Designing a helical minibinder against CSON015031 from Culicoides

The site on the Culicoides protein CSON015031 posed a problem of mixed chemistry. Aromatic and aliphatic side chains on a helix lay near a loop rich in proline, with lysines close by. A binder had to cover the greasy surfaces without burying a charge or leaving a polar group unpaired. All structures and effects on binding described here came from computer prediction and were not measured.

Target sequence: MCKKGLDFIKTVANYMMKTDGYDRLMKDVIFTAGGSGHATAELKVASEHLNRGGGLHGGFIATLIDQVTTIGLMTHPKNPSPGVSVDLQVSYLKGAREGDEIIIDAKTLKSGANLAFTVCTLTSKKDGSIIAQGNHTKFVGQGAPKAKDA

Starting binder, 91 residues: SDSDVEEEIEELMDIVVKILARMAESDNPKEKLDEIFKEVKEELSEDQKELHKLLDKLSKALKRKGKSPGIMIWIILELLAKAIRKIRKRN

The starting binder used its first and fourth helices to meet the target. The first lay along target Phe8, Thr11 and Tyr15, with binder Asp14 forming a salt bridge to target Lys4. The fourth ran from target Tyr15 to the loop spanning Pro77 to Pro82. A script chose the edits and applied them to the current lead, the best design at that point. Every edited residue belonged to the binder.

1. One would expect the variant with Glu25 to Tyr, Trp74 to Leu and Ile75 to Thr to bind far more weakly than the starting design. It had no reliable bound position. Trp74, on the fourth helix, had rested against target Pro82, while Glu25 only grazed target Lys18 and Ile75 made no lasting contact. Aromatic rings stack well on proline, so losing tryptophan was a plausible cause, though the edits were not separated.

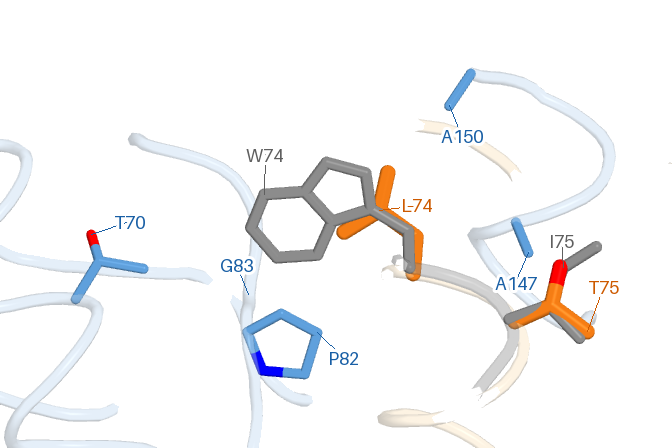
Trp74 to Leu and Ile75 to Thr are overlaid on the earlier pose near target Pro82 and Gly83, with old side chains gray, new ones orange and target residues blue. Each close-up shows one of several predicted models, with close polar atoms joined by dashes; the text goes by what most predictions agree on, which may be fewer bonds.

2. The predicted verdict on Ile73 to Leu was improved binding. On the fourth helix, isoleucine had packed against target Val12 and Tyr15, whereas leucine met Tyr15 and Met16. The two are equal in size, but leucine branches farther from the backbone and suits a helix better, so it may have settled more easily into this hydrophobic patch. This variant became the current lead.

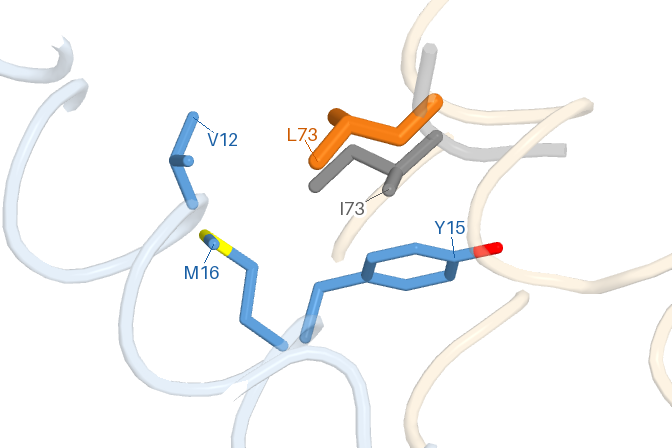
Ile73 to Leu is shown with target Val12, Tyr15 and Met16.

3. For Leu73 to Val, Ala81 to Glu and Arg85 to Ile together, we would expect much weaker binding than the current lead's. No convincing complex emerged. Valine shortened the side chain that had reached target Tyr15 and Met16, and glutamate put a charge where alanine had sat against target Pro80. Either could have hurt, as could losing Arg85, although it had only brushed target Lys78 and Asn79.

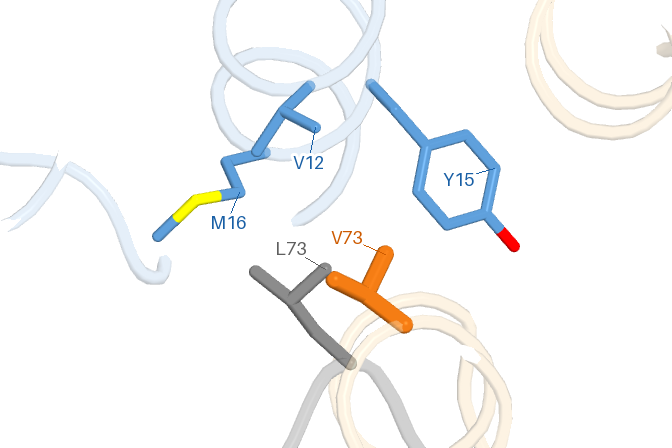
Leu73 to Val is shown with target Val12, Tyr15 and Met16.

4. Taken together, Leu73 to Met, Lys82 to Ile and Arg88 to Lys were a predicted downgrade to binding. Met73 kept leucine's partners, target Tyr15 and Met16. Ile82 newly grazed target Gln142, Lys88 skimmed target Pro77 and Lys78, and binder Leu80 gained contact with target Pro80. These contacts did not explain the decline. Methionine's flexibility may have carried a cost, but that edit was not isolated.

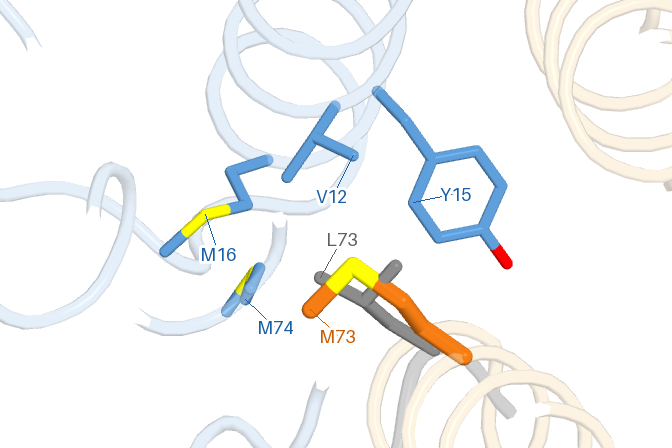
Leu73 to Met is shown with target Val12, Tyr15, Met16 and Met74.

5. The variant with Val17 to Glu, Ala24 to Leu and Arg85 to Lys would be expected to bind far more weakly than the current lead. Its placement on the target was uncertain. On the first helix, Val17 had covered target Phe8 and Thr11, and Ala24 had lain against target Tyr15. Burying a carboxylate beside phenylalanine is costly, and leucine may have crowded the tyrosine. The edit at 85 kept the charge at a marginal contact, but its share remained unknown.

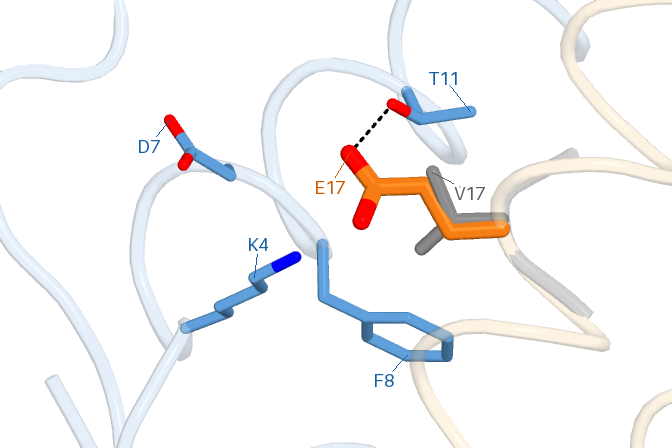
Val17 to Glu is shown with target Lys4, Asp7, Phe8 and Thr11.

6. The computed verdict on Lys65 to Tyr was essentially unchanged binding. Lysine, on the third helix, had made no steady contact, and tyrosine merely grazed target Lys146. So light a touch outside the main interface probably buried too little surface to matter. The edit was set aside.

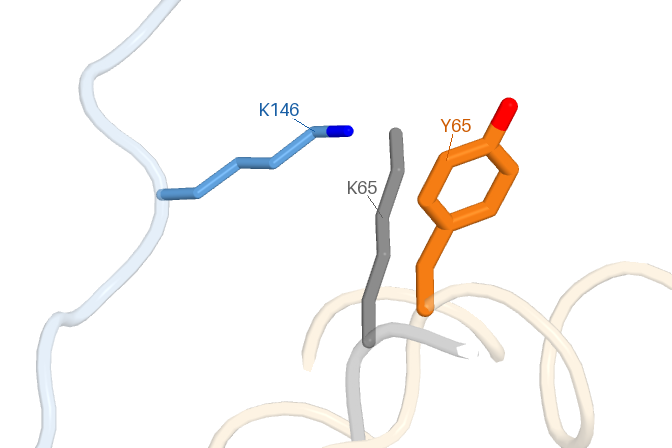
Lys65 to Tyr is shown with target Lys146.

7. For the Leu73 to Trp variant, we would expect binding to be far weaker than the current lead's. Leucine's packing against target Tyr15 and Met16 gave way to a complex that could not be modelled with confidence. As this was a lone edit, the loss belonged to tryptophan. Its rigid double ring was probably too bulky for a space that had accepted isoleucine, leucine and methionine.

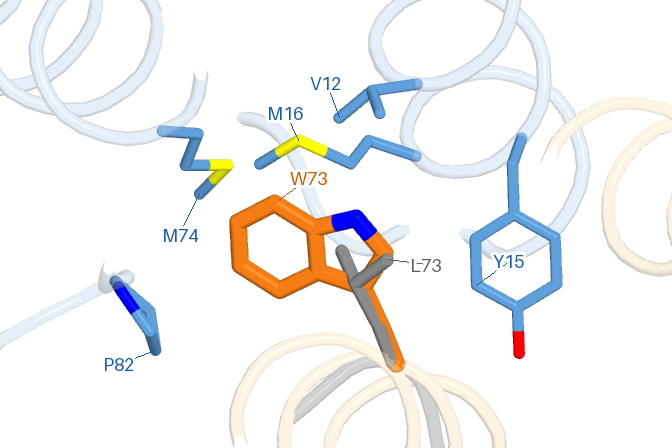
Leu73 to Trp is overlaid on the earlier pose among target Val12, Tyr15, Met16, Met74 and Pro82.

8. Val17 to Ala with Ala24 to Pro amounted to a large predicted downgrade. No dependable binding arrangement was found. Alanine removed the methyl groups with which Val17 had covered target Phe8 and Thr11. Proline, which has no backbone amide hydrogen to donate, may have distorted the first helix where Ala24 met target Tyr15. Either edit might have been enough.

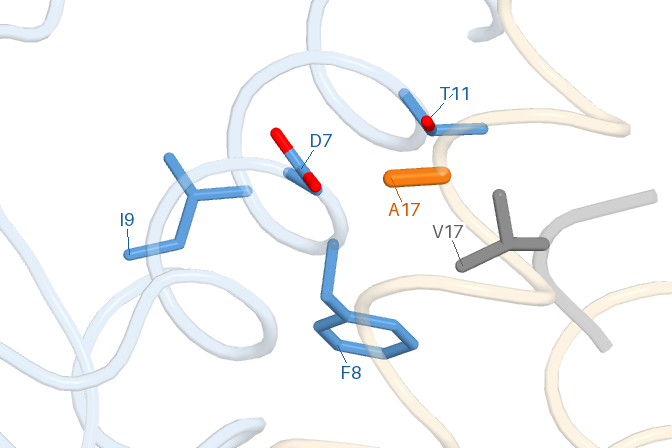
Val17 to Ala is overlaid on the earlier pose near target Asp7, Phe8, Ile9 and Thr11.

9. One would expect the variant with Met13 to Tyr and Lys65 to Tyr to bind more tightly than the current lead. On the first helix, Tyr13 packed on target Phe8 as methionine had, now setting ring against ring. Tyr65 lay against target Lys148, where lysine had found no partner. Since Tyr65 alone had made little difference, the gain probably came from Tyr13, though the pair may have cooperated. Both were carried forward in the new lead.

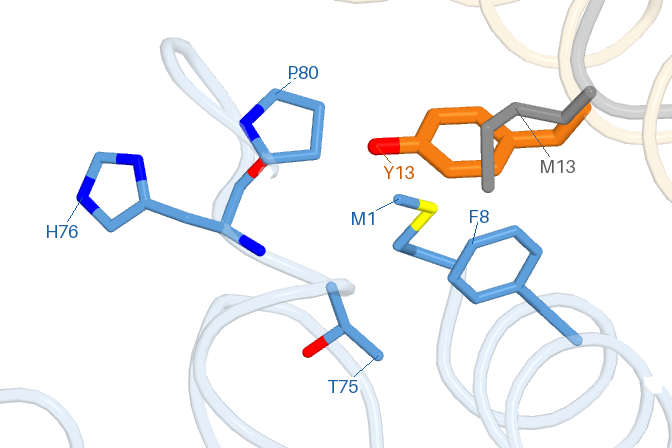
Met13 to Tyr is shown with target Phe8, Thr75, His76 and Pro80.

10. The predicted verdict on Met72 to Lys was sharply reduced binding. The binder no longer had a credible position on the target. Methionine had made only glancing contact with target Tyr15, which hardly explained so large a loss. It may instead have supported the fourth helix within the binder's own fold, where a charge would be poorly tolerated.

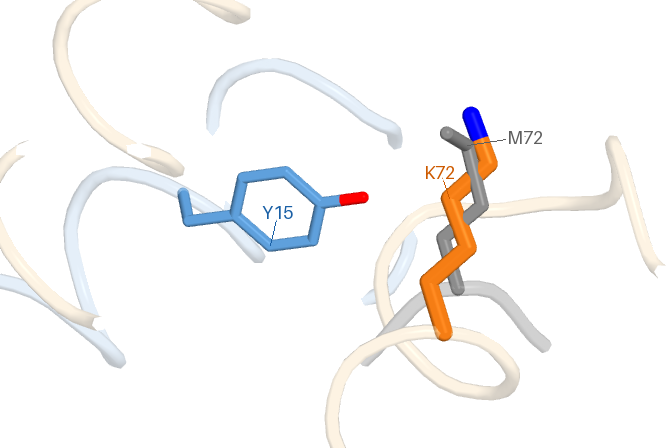
Met72 to Lys is overlaid on the earlier pose beside target Tyr15.

11. With Val16 to Leu, Leu20 to Asn and Arg88 to Tyr, we would expect binding to fall far below the current lead's. The complex was too uncertain to interpret. Leu20, on the first helix, had packed against target Tyr15, while Val16 only brushed target Phe8 and Arg88 skimmed target Pro77 and Lys78. A polar amide in place of a hydrophobic contact was the likeliest culprit, although the larger Leu16 could also have disturbed packing.

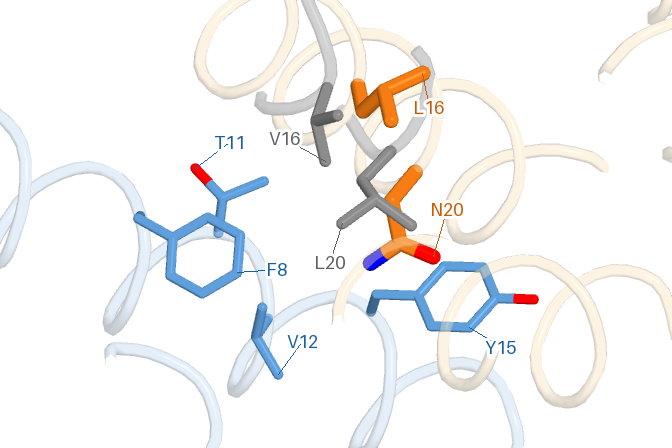
Leu20 to Asn and Val16 to Leu are overlaid on the earlier pose near target Phe8, Thr11, Val12 and Tyr15.

12. Leu20 to Pro with Arg88 to Gln was a steep downgrade to predicted binding. Again, no trustworthy complex appeared. Proline took away leucine's reach toward target Tyr15 and risked kinking the first helix. Arg88 had touched the target loop only lightly, so position 20 was the stronger suspect, though unproven.

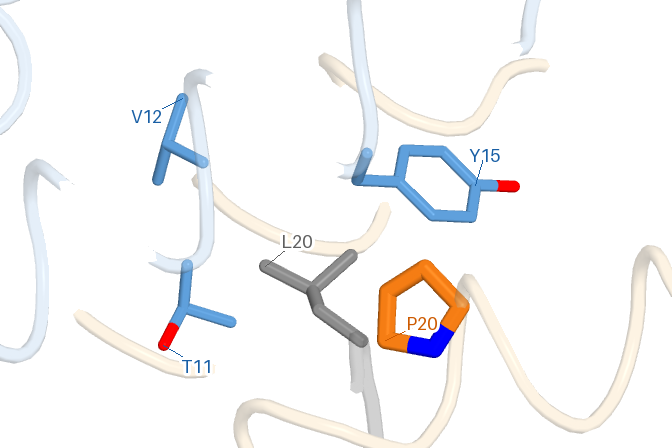
Leu20 to Pro is shown with target Thr11, Val12 and Tyr15.

13. The variant with Ala61 to Lys, Pro69 to Ala and Gly70 to Ala would be expected to bind much more weakly than the current lead. It lacked a well-defined docking position. Pro69 had packed on target Tyr15 and Thr19 and made a backbone hydrogen bond to Tyr15, which Gly70 also grazed. Replacing both may have reshaped the start of the fourth helix. Ala61 had no regular target contact, but lysine there could have disturbed the fold.

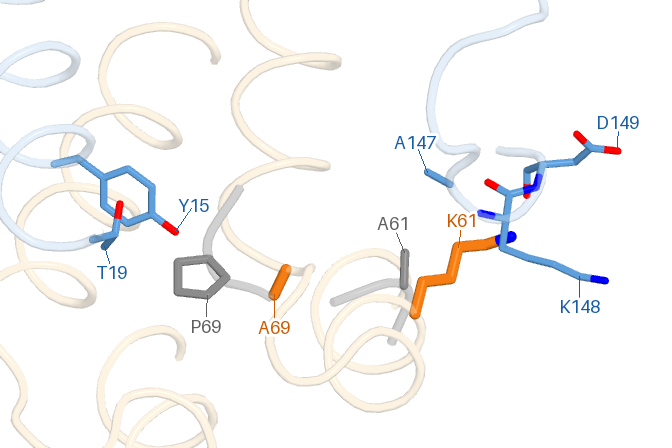
Pro69 to Ala and Ala61 to Lys are overlaid on the earlier pose with target Tyr15, Thr19, Ala147, Lys148 and Asp149.

14. The computed verdict on Asp2 to Glu was binding much as before. Neither side chain, at the start of the first helix, made lasting contact with the target. The edit kept the charge and added only a methylene group, which presumably explained its lack of effect. It was not kept.

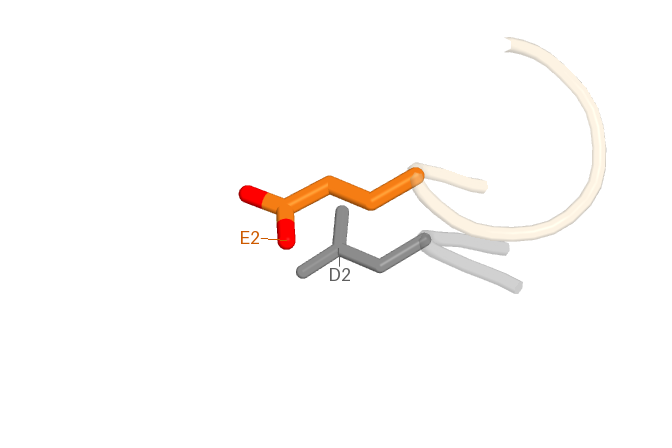
Asp2 to Glu is shown with no target residue near enough to draw.

15. For the Arg88 to Tyr variant, we would expect binding on par with the current lead's. Near the end of the fourth helix, arginine had skimmed target Pro77 and Lys78. Tyrosine hydrogen-bonded to the Pro77 backbone and packed on Lys78, yet these closer contacts brought no clear gain, and the lead stood. The result also suggested that this edit had not driven the loss in variant 11.

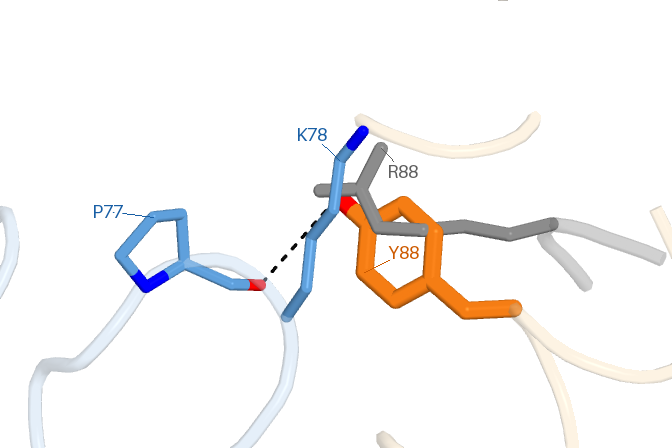
Arg88 to Tyr is shown with target Pro77 and Lys78.

16. Lys82 to Arg, Ile84 to Val and Arg88 to Tyr were together a predicted upgrade to binding. Tyr88 hydrogen-bonded to the target's Pro77 backbone and packed on Pro77 and Lys78. Val84 kept isoleucine's contact with target Pro80, while Arg82, like lysine, had no steady partner. Binder Arg85 lost a hydrogen bond to target Asn79. Tyr88 alone had been neutral, so the gain seemed to need at least one companion edit. Perhaps the smaller valine let the helix sit closer, but the contacts did not settle this. All three edits were kept.

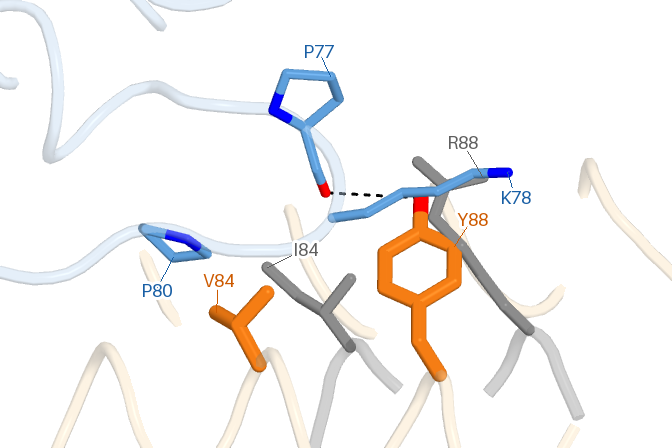
Arg88 to Tyr and Ile84 to Val are shown with target Pro77, Lys78 and Pro80.

Variant 16 was the best design overall, with a confidently modelled interface and far better predicted binding than the start. It carried Tyr13, Tyr65, Leu73, Arg82, Val84 and Tyr88.

Final binder: SDSDVEEEIEELYDIVVKILARMAESDNPKEKLDEIFKEVKEELSEDQKELHKLLDKLSKALKRYGKSPGIMLWIILELLARAVRKIYKRN

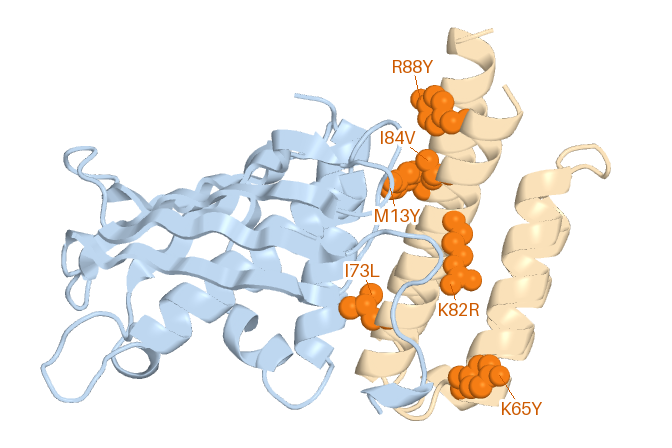
The final complex is shown with the target pale blue, the binder pale orange and side chains that differ from the start as orange spheres.

The predictions favored close hydrophobic cover of target Phe8 and Tyr15. Around Phe8, that meant an aromatic residue at binder position 13, supported by Val17, Leu77 and Leu80. In the final model, Tyr13 also hydrogen-bonded to the backbone of target Met74. Around Tyr15, it meant Leu20, Met23, a small Ala24, Pro69 and a medium-sized aliphatic residue at 73, where leucine did best.

Along the target's loop, the favored design placed Trp74 against Pro82 and the compact Ala81 and Val84 against Pro80. Polar contacts lay toward the edges: binder Asp14 paired with target Lys4, while Arg85 and Tyr88 bonded to the loop's backbone.

The clearest predicted liabilities, each tested alone, were tryptophan at 73 and lysine at 72. Evidence from combined edits also argued, less firmly, against charged or polar groups at 17, 20 and 81, proline within the first helix, smaller side chains at 17, 73 and 74, and changes to Pro69 and Gly70.